Q: The target is a bacterial glutaredoxin family protein: MSQKLKLNLYYRQQCHLCEDMLQLLQPYIDDKNIQLEVFDIDTDPKLLEKYTLLIPVLTDQDDNEICHYFFDKISFEDYLNKVSKCINAK

The starting binder is an antibody Fv, numbered sequentially along each chain: VH: EVQLVESGGGLVQPGRSLRLSCTTSGFTFSDYAMSWFRQAPGKGLEWVGFILPKGRGGTAEYAAFVKGRFTISRDDSRSIAYLQMTSLKPEDTAVYYCSRYDGLRTTYDYWGQGTLVTVSS VL: DILMTQTPLSLSVTPGQPASISCKSSQSVVENNTRRGLYWYLQKPGQSPQLLIYEISNRFSGVPERFSGSGSGTDFTLKIRRVEAEDVGVYYCMQLLRLPLTFGQGTKVEIK

The two are predicted to dock like this:
Amino acid sequence: MSQKLKLNLYYRQQCHLCEDMLQLLQPYIDDKNIQLEVFDIDTDPKLLEKYTLLIPVLTDQDDNEICHYFFDKISFEDYLNKVSKCINAK
Amino acid sequence: EVQLVESGGGLVQPGRSLRLSCTTSGFTFSDYAMSWFRQAPGKGLEWVGFILPKGRGGTAEYAAFVKGRFTISRDDSRSIAYLQMTSLKPEDTAVYYCSRYDGLRTTYDYWGQGTLVTVSS
Amino acid sequence: DILMTQTPLSLSVTPGQPASISCKSSQSVVENNTRRGLYWYLQKPGQSPQLLIYEISNRFSGVPERFSGSGSGTDFTLKIRRVEAEDVGVYYCMQLLRLPLTFGQGTKVEIK
């Protein structure tokens, strides 16, 4: 049984780029490749300080950035492949 | 060519108001966050605030020194960012710059030439 | 707020010699291997600031290879391998890991 990748999306309401990124991620959520947790930066002053200029930001569960602003499918699938290979090699 | 041109600076008395404009061309202004910075004569650079593009909420953030006195706004149809300054103090005397936020490089890549604001009696 | 401290504040360099500018932050401006919130700007005499280095070590378009940035955590360095006359001006480090954006005091570089 492969384990789902847990990812974080930092976003804001009324953010078209954030909505676009969420839509582009949906196939991977539907296919059970990832589990996505979404954080509204307006609910936490520390998230506002960090992410206001960067949103949307996609990170792994340790908050290493995968991408921001625009979803890059090639880079994201390369990331998924690397993580899958690391899991299999162990 | 990316261009940013600040205007509206001048001599004003303390307590008065002034509006600066940042007129831009050569890029899709509505996609970019815009910042204001300032530099007092002979001093270093200081961040004043920024405004996000409407597609990312259109909100503004300000440095503590100017919060409540300054308002940043944008007119995407004219490709202009504004800095409305009220209750001006002598400490606000500076060259004011606007700059474009490049979200891919996560910093400010192009800056205008600046406009001088002098607040003095 | 994250305080940025530059040393030296002034530097006189013989043409063709190296220069090195230090920038220290009061707390880390690097998070998780991937967040690198440290930048370098040059302000030449009578000009507005220009971007040199973004995210610690990446040269902006058109920046000569003689400029390099390095560092991690709270300690960062800008190096100019061979200083040229056109490199005169004030160099600023800036952090944008978290608001408010803060600059170092600047380092004035002059030619002897």

Where do they meet?

A: The heavy chain reaches the target's R12, Q14, H16, L17, T52 to L54, H68 and Y69. The light chain shares L53 and L54, and also meets the target's E49, K50 and D62 to E65. All structures and binding effects here are computed rather than measured, and may be mistaken.

Q: What about heavy-chain G55A with light-chain L97R and L99A? G55 has a backbone hydrogen bond to target H16, L97 grazes the target, and L99 packs against target E49 and bonds to its backbone.

A: This variant is predicted to impair binding, so the starting design remains the reference, the best so far. A55 keeps its bond and R97 stays peripheral, but A99 almost lets go of E49, a plausible cause.

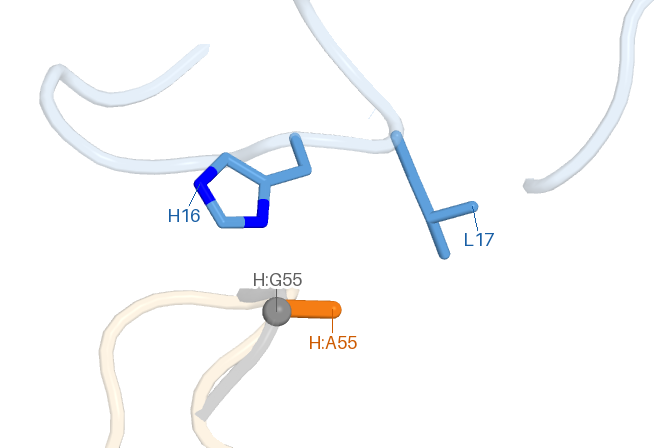
Heavy-chain G55A near target H16 and L17, with the old side chain gray, the new one orange and target residues blue. Throughout, dashed lines are the polar contacts of just the one model drawn; the text goes by what most predictions agree on, which may be fewer bonds.

Q: And heavy-chain R56I alone? This CDR-H2 arginine lies against target L17 and Y69, hydrogen-bonding to R12, Y69 and the L53 backbone.

A: It is predicted to improve binding and becomes the reference. Isoleucine gives up the side-chain bonds and nestles among target L17, I55 and Y69. That largely nonpolar patch probably suits a compact, uncharged residue better.

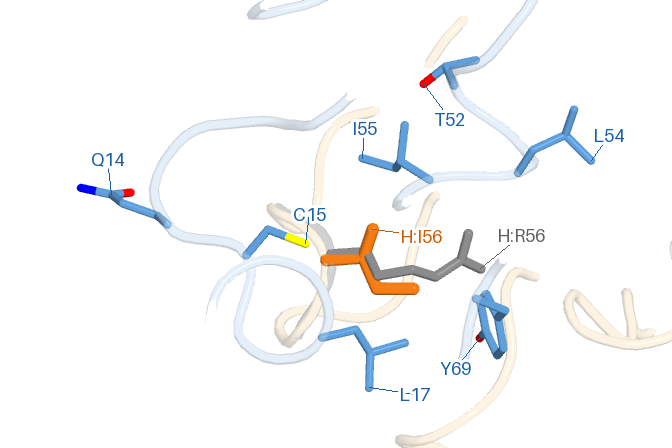
Heavy-chain R56I among target L17, I55 and Y69.

Q: How about heavy-chain G55R with light-chain N32S and L96P? G55 bonds to target H16, N32 touches target N64 and bonds to the D63 backbone, and L96 brushes target L53.

A: Together they are predicted to impair binding and are dropped. R55 adds contact with target L17, while S32 bonds to N64 instead of D63, and light-chain T34 loses its bond to target E65. The light-chain losses may outweigh the gain.

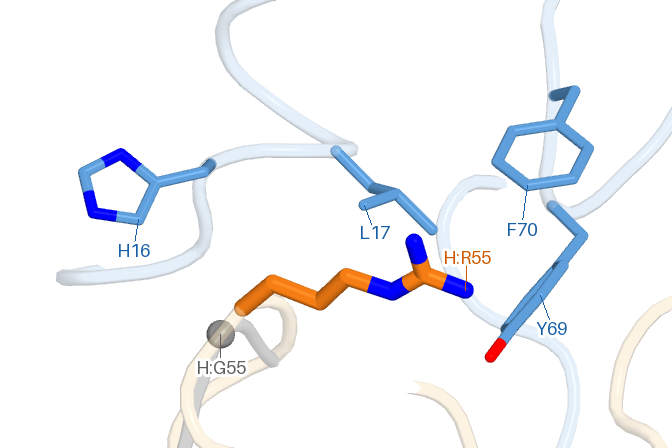
Heavy-chain G55R beside target H16, L17, Y69 and F70.

Q: What of heavy-chain L104P and T106S with light-chain L97W? In CDR-H3, L104 bonds through its backbone to target H68 and covers Y69 and F70, while T106 touches target L54 and H68. L97 skims target E49 and K50.

A: The trio is predicted to improve binding and is carried forward. P104 preserves the leucine's contacts, S106 hydrogen-bonds to H68, and W97 rests against K50. Proline may also stiffen the loop, but the contributions cannot be separated.

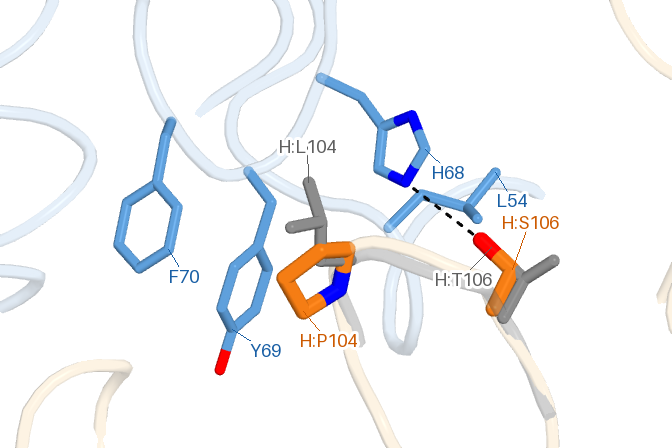
Heavy-chain L104P and T106S with target L54, H68, Y69 and F70.

Q: What happens with heavy-chain P53I and G57F plus light-chain T34R? P53 lightly touches target Y69, and G57 target R12 and Q14. T34 lies on target N64 and E65, bonding to the latter's backbone.

A: They are predicted to impair binding greatly, and the reference stands. I53 reaches target H16 and L17, F57 meets target D42, and R34 forms a salt bridge with target D63. However, the binder shifts and loses backbone bonds to H16 and R12, perhaps to accommodate the added bulk.

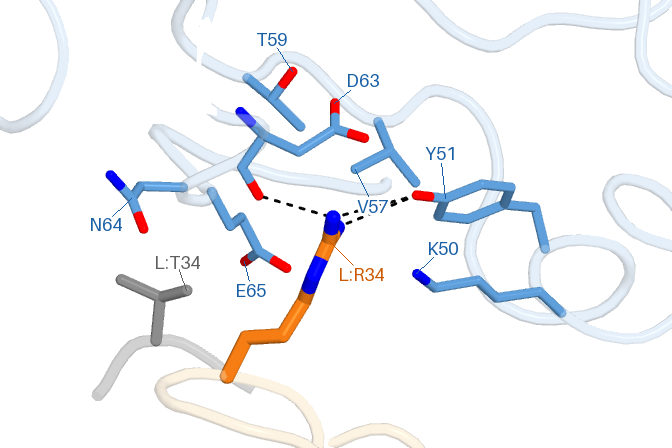
Light-chain T34R near target K50, Y51, D63 and E65.

Q: And heavy-chain F50N with light-chain R35Y and R98A? F50 covers target T52 and L53. R35 touches target L54 and bonds to the K50 backbone; R98 touches target E49 and bonds to the K46 backbone.

A: This set is predicted to impair binding severely. The antibody docks differently, with N50 on target I87, Y35 on target K90, and A98 lacking a stable partner. The old side chains probably help fix its position.

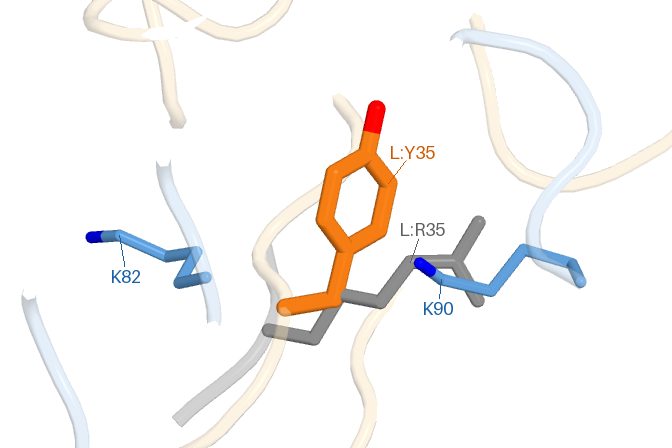
Light-chain R35Y near target K82 and K90, with the old binder overlaid on the new pose.

Q: What does heavy-chain I56Y do alone? The isoleucine contacts target L17, I55 and Y69, and its backbone bonds to R12.

A: It is predicted to impair binding sharply, so isoleucine stays. Tyrosine gains a hydrogen bond to Y69 but loses I55, and heavy-chain T59 and P104 lose their bonds to target R12 and H68. The ring seems too large for this spot.

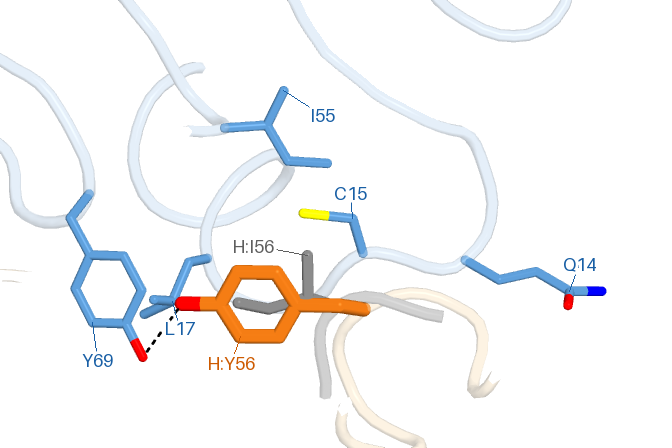
Heavy-chain I56Y among target L17, I55 and Y69.

Q: How does heavy-chain G103W fare with light-chain E31Y and R35V? The G103 backbone bonds to target H68, E31 forms a salt bridge with target K50, and R35 contacts target K50 and L54.

A: The variant is predicted to impair binding heavily. No reliable docking emerges, so its contacts are unknown. Crowding near H68 and loss of the K50 interactions are both possible causes.

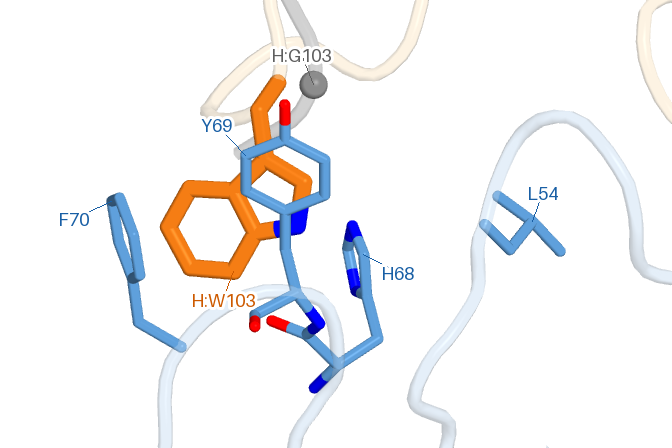
Heavy-chain G103W near target L54, H68, Y69 and F70, with the variant overlaid on the earlier design's pose.

Q: What about heavy-chain F50Y and G103H with light-chain L99R? F50 sits on target T52 and L53, G103 bonds to target H68, and L99 holds target E49.

A: These too are predicted to impair binding greatly, leaving the binder's placement uncertain. Both variants that enlarge G103 fare badly, suggesting little room there, though neither isolates it.

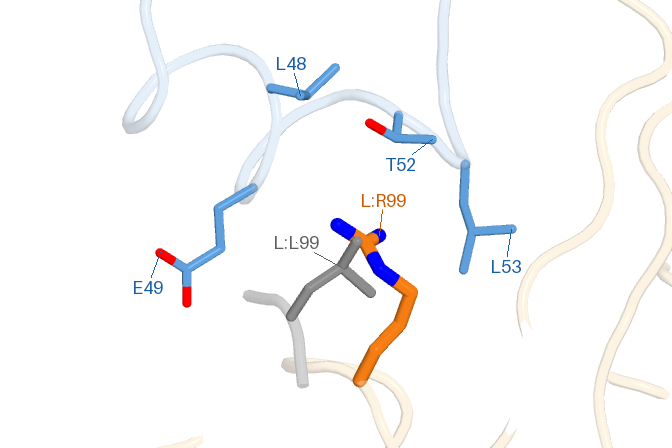
Light-chain L99R with target L48, E49, T52 and L53.

Q: And light-chain R35Y with L99K? R35 in CDR-L1 meets target K50 and L54, and L99 in CDR-L3 meets target E49.

A: The pair is predicted to impair binding severely, with no dependable arrangement of the complex. Since the heavy chain is unchanged, at least one of these light-chain positions appears important.

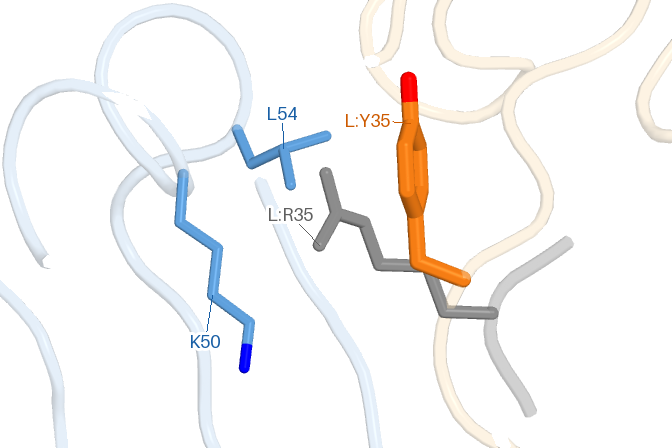
Light-chain R35Y beside target K50 and L54.

Q: What follows from heavy-chain Y101F with light-chain L99G? Y101 lies against target L53 and bonds to its backbone, as L99 does with target E49.

A: They are predicted to impair binding by a wide margin. F101 keeps the packing but lacks the bonding hydroxyl, while G99 keeps the backbone bond but loses the packing. Either loss could matter, as could glycine's flexibility.

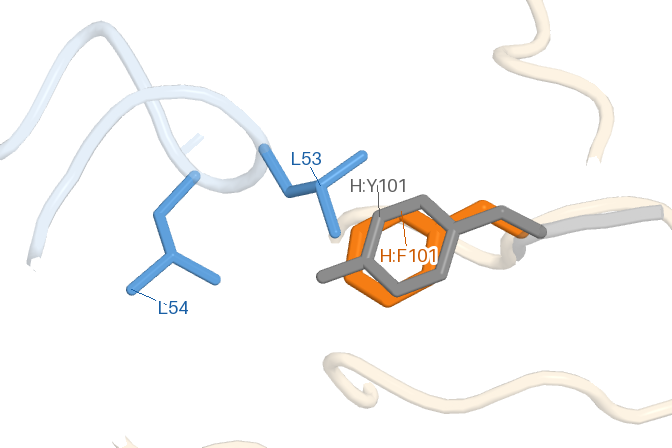
Heavy-chain Y101F beside target L53 and L54.

Q: How about heavy-chain I56Q and T107Y? I56 sits among target L17, I55 and Y69, and T107 has no lasting contact.

A: This variant is predicted to improve binding and takes over as the reference. Glutamine retains Y69 and the backbone bond to target R12, and hydrogen-bonds to the target backbone at L53 and I55. Those bonds likely help, although Y107, still without a steady contact, might act indirectly. Heavy-chain Y101 loses its bond to L53 here, so that bond seems dispensable.

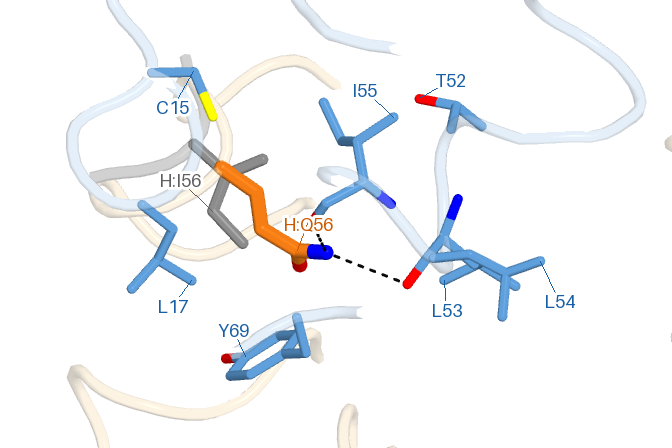
Heavy-chain I56Q among target L17, L53, I55 and Y69.

Q: And heavy-chain G57W with light-chain L99P? G57 grazes target R12, Q14 and C15. L99 touches target E49 and T52 and bonds to the E49 backbone.

A: The combination is predicted to impair binding greatly and yields no trustworthy pose. Tryptophan may not fit, and proline cannot donate a backbone hydrogen bond.

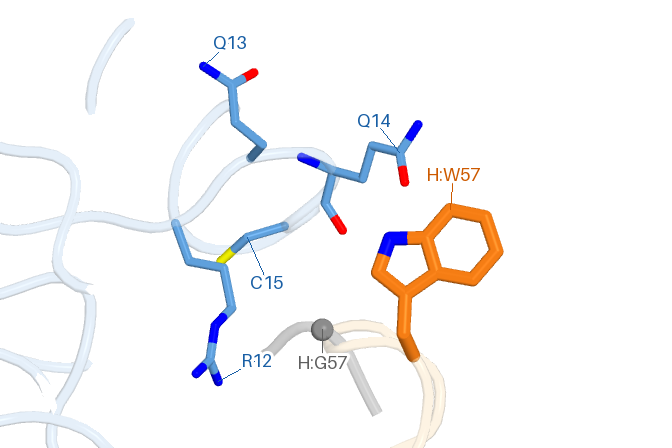
Heavy-chain G57W near target R12, Q13, Q14 and C15.

Q: What of heavy-chain K54L and Q56Y? K54 brushes target Q14 and H16, while Q56 bonds to target L53 and I55.

A: They are predicted to impair binding strongly, so glutamine stays. L54 only skims Q14. Y56 contacts target L17 and Y69 without glutamine's bonds, and heavy-chain T59 again loses its bond to R12. The earlier single substitution points to tyrosine as the likelier cause.

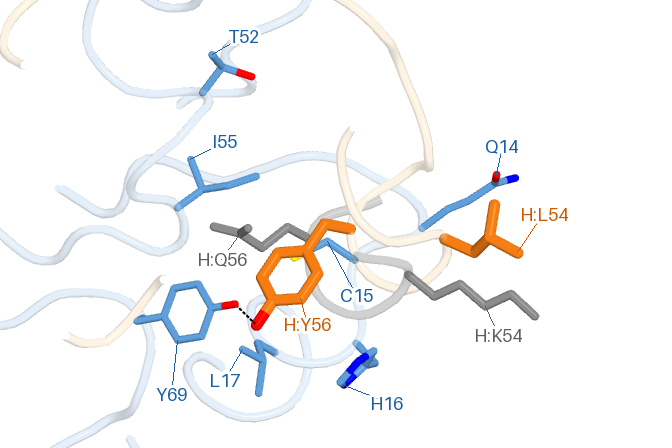
Heavy-chain Q56Y and K54L near target Q14, H16, L17, I55 and Y69.

Q: What about heavy-chain S106N? The serine hydrogen-bonds to target H68.

A: Predicted binding is essentially unchanged, and the reference keeps serine. Asparagine trades that bond for packing against target L54, apparently an even exchange.

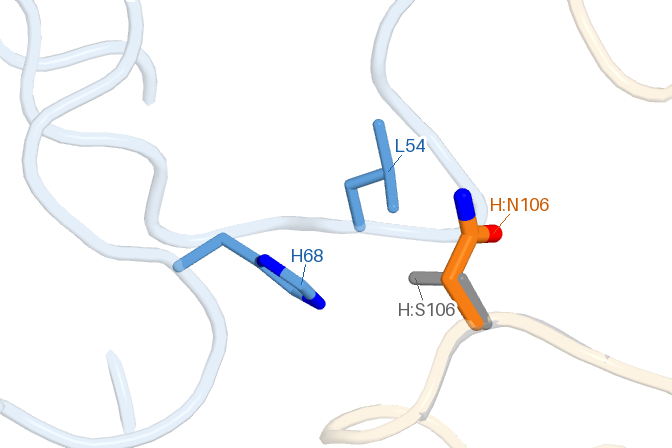
Heavy-chain S106N with target L54 and H68.

Q: Which design is best overall?

A: It carries heavy-chain R56Q, L104P, T106S and T107Y with light-chain L97W, and is predicted to bind far better than the start, through a confidently modelled interface: VH: EVQLVESGGGLVQPGRSLRLSCTTSGFTFSDYAMSWFRQAPGKGLEWVGFILPKGQGGTAEYAAFVKGRFTISRDDSRSIAYLQMTSLKPEDTAVYYCSRYDGPRSYYDYWGQGTLVTVSS VL: DILMTQTPLSLSVTPGQPASISCKSSQSVVENNTRRGLYWYLQKPGQSPQLLIYEISNRFSGVPERFSGSGSGTDFTLKIRRVEAEDVGVYYCMQLWRLPLTFGQGTKVEIK

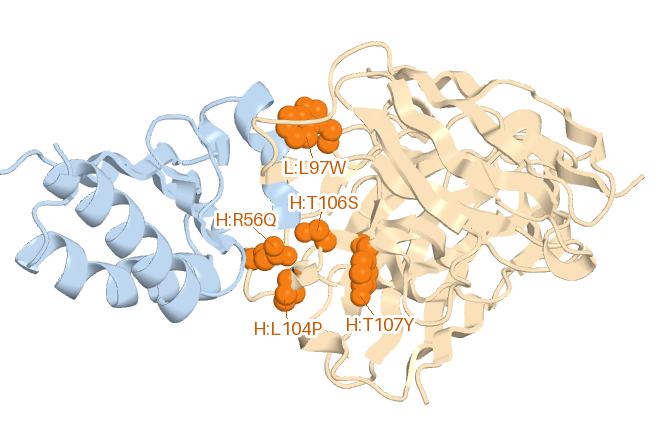
The final complex, with the target pale blue, the binder pale orange and side chains that differ from the start as orange spheres.

Q: What does this target want from a binder?

A: At heavy-chain position 56, the predictions favor a medium-sized, uncharged residue: isoleucine for packing, or glutamine to bond with the target's L53 and I55 backbone. They favor keeping the heavy-chain aromatics F50 and Y101 against target L53, and heavy-chain G103 and P104 by target H68, with serine or asparagine at 106.

In the light chain, they favor leucine at 99 against target E49, and charged E31 and R35 with aromatic W97 around target K50.

The clearest thing to avoid is tyrosine at heavy-chain 56. Enlarging heavy-chain G55, G57 or G103 and replacing light-chain R35 or L99 also look unfavorable, though that evidence comes only from combined substitutions.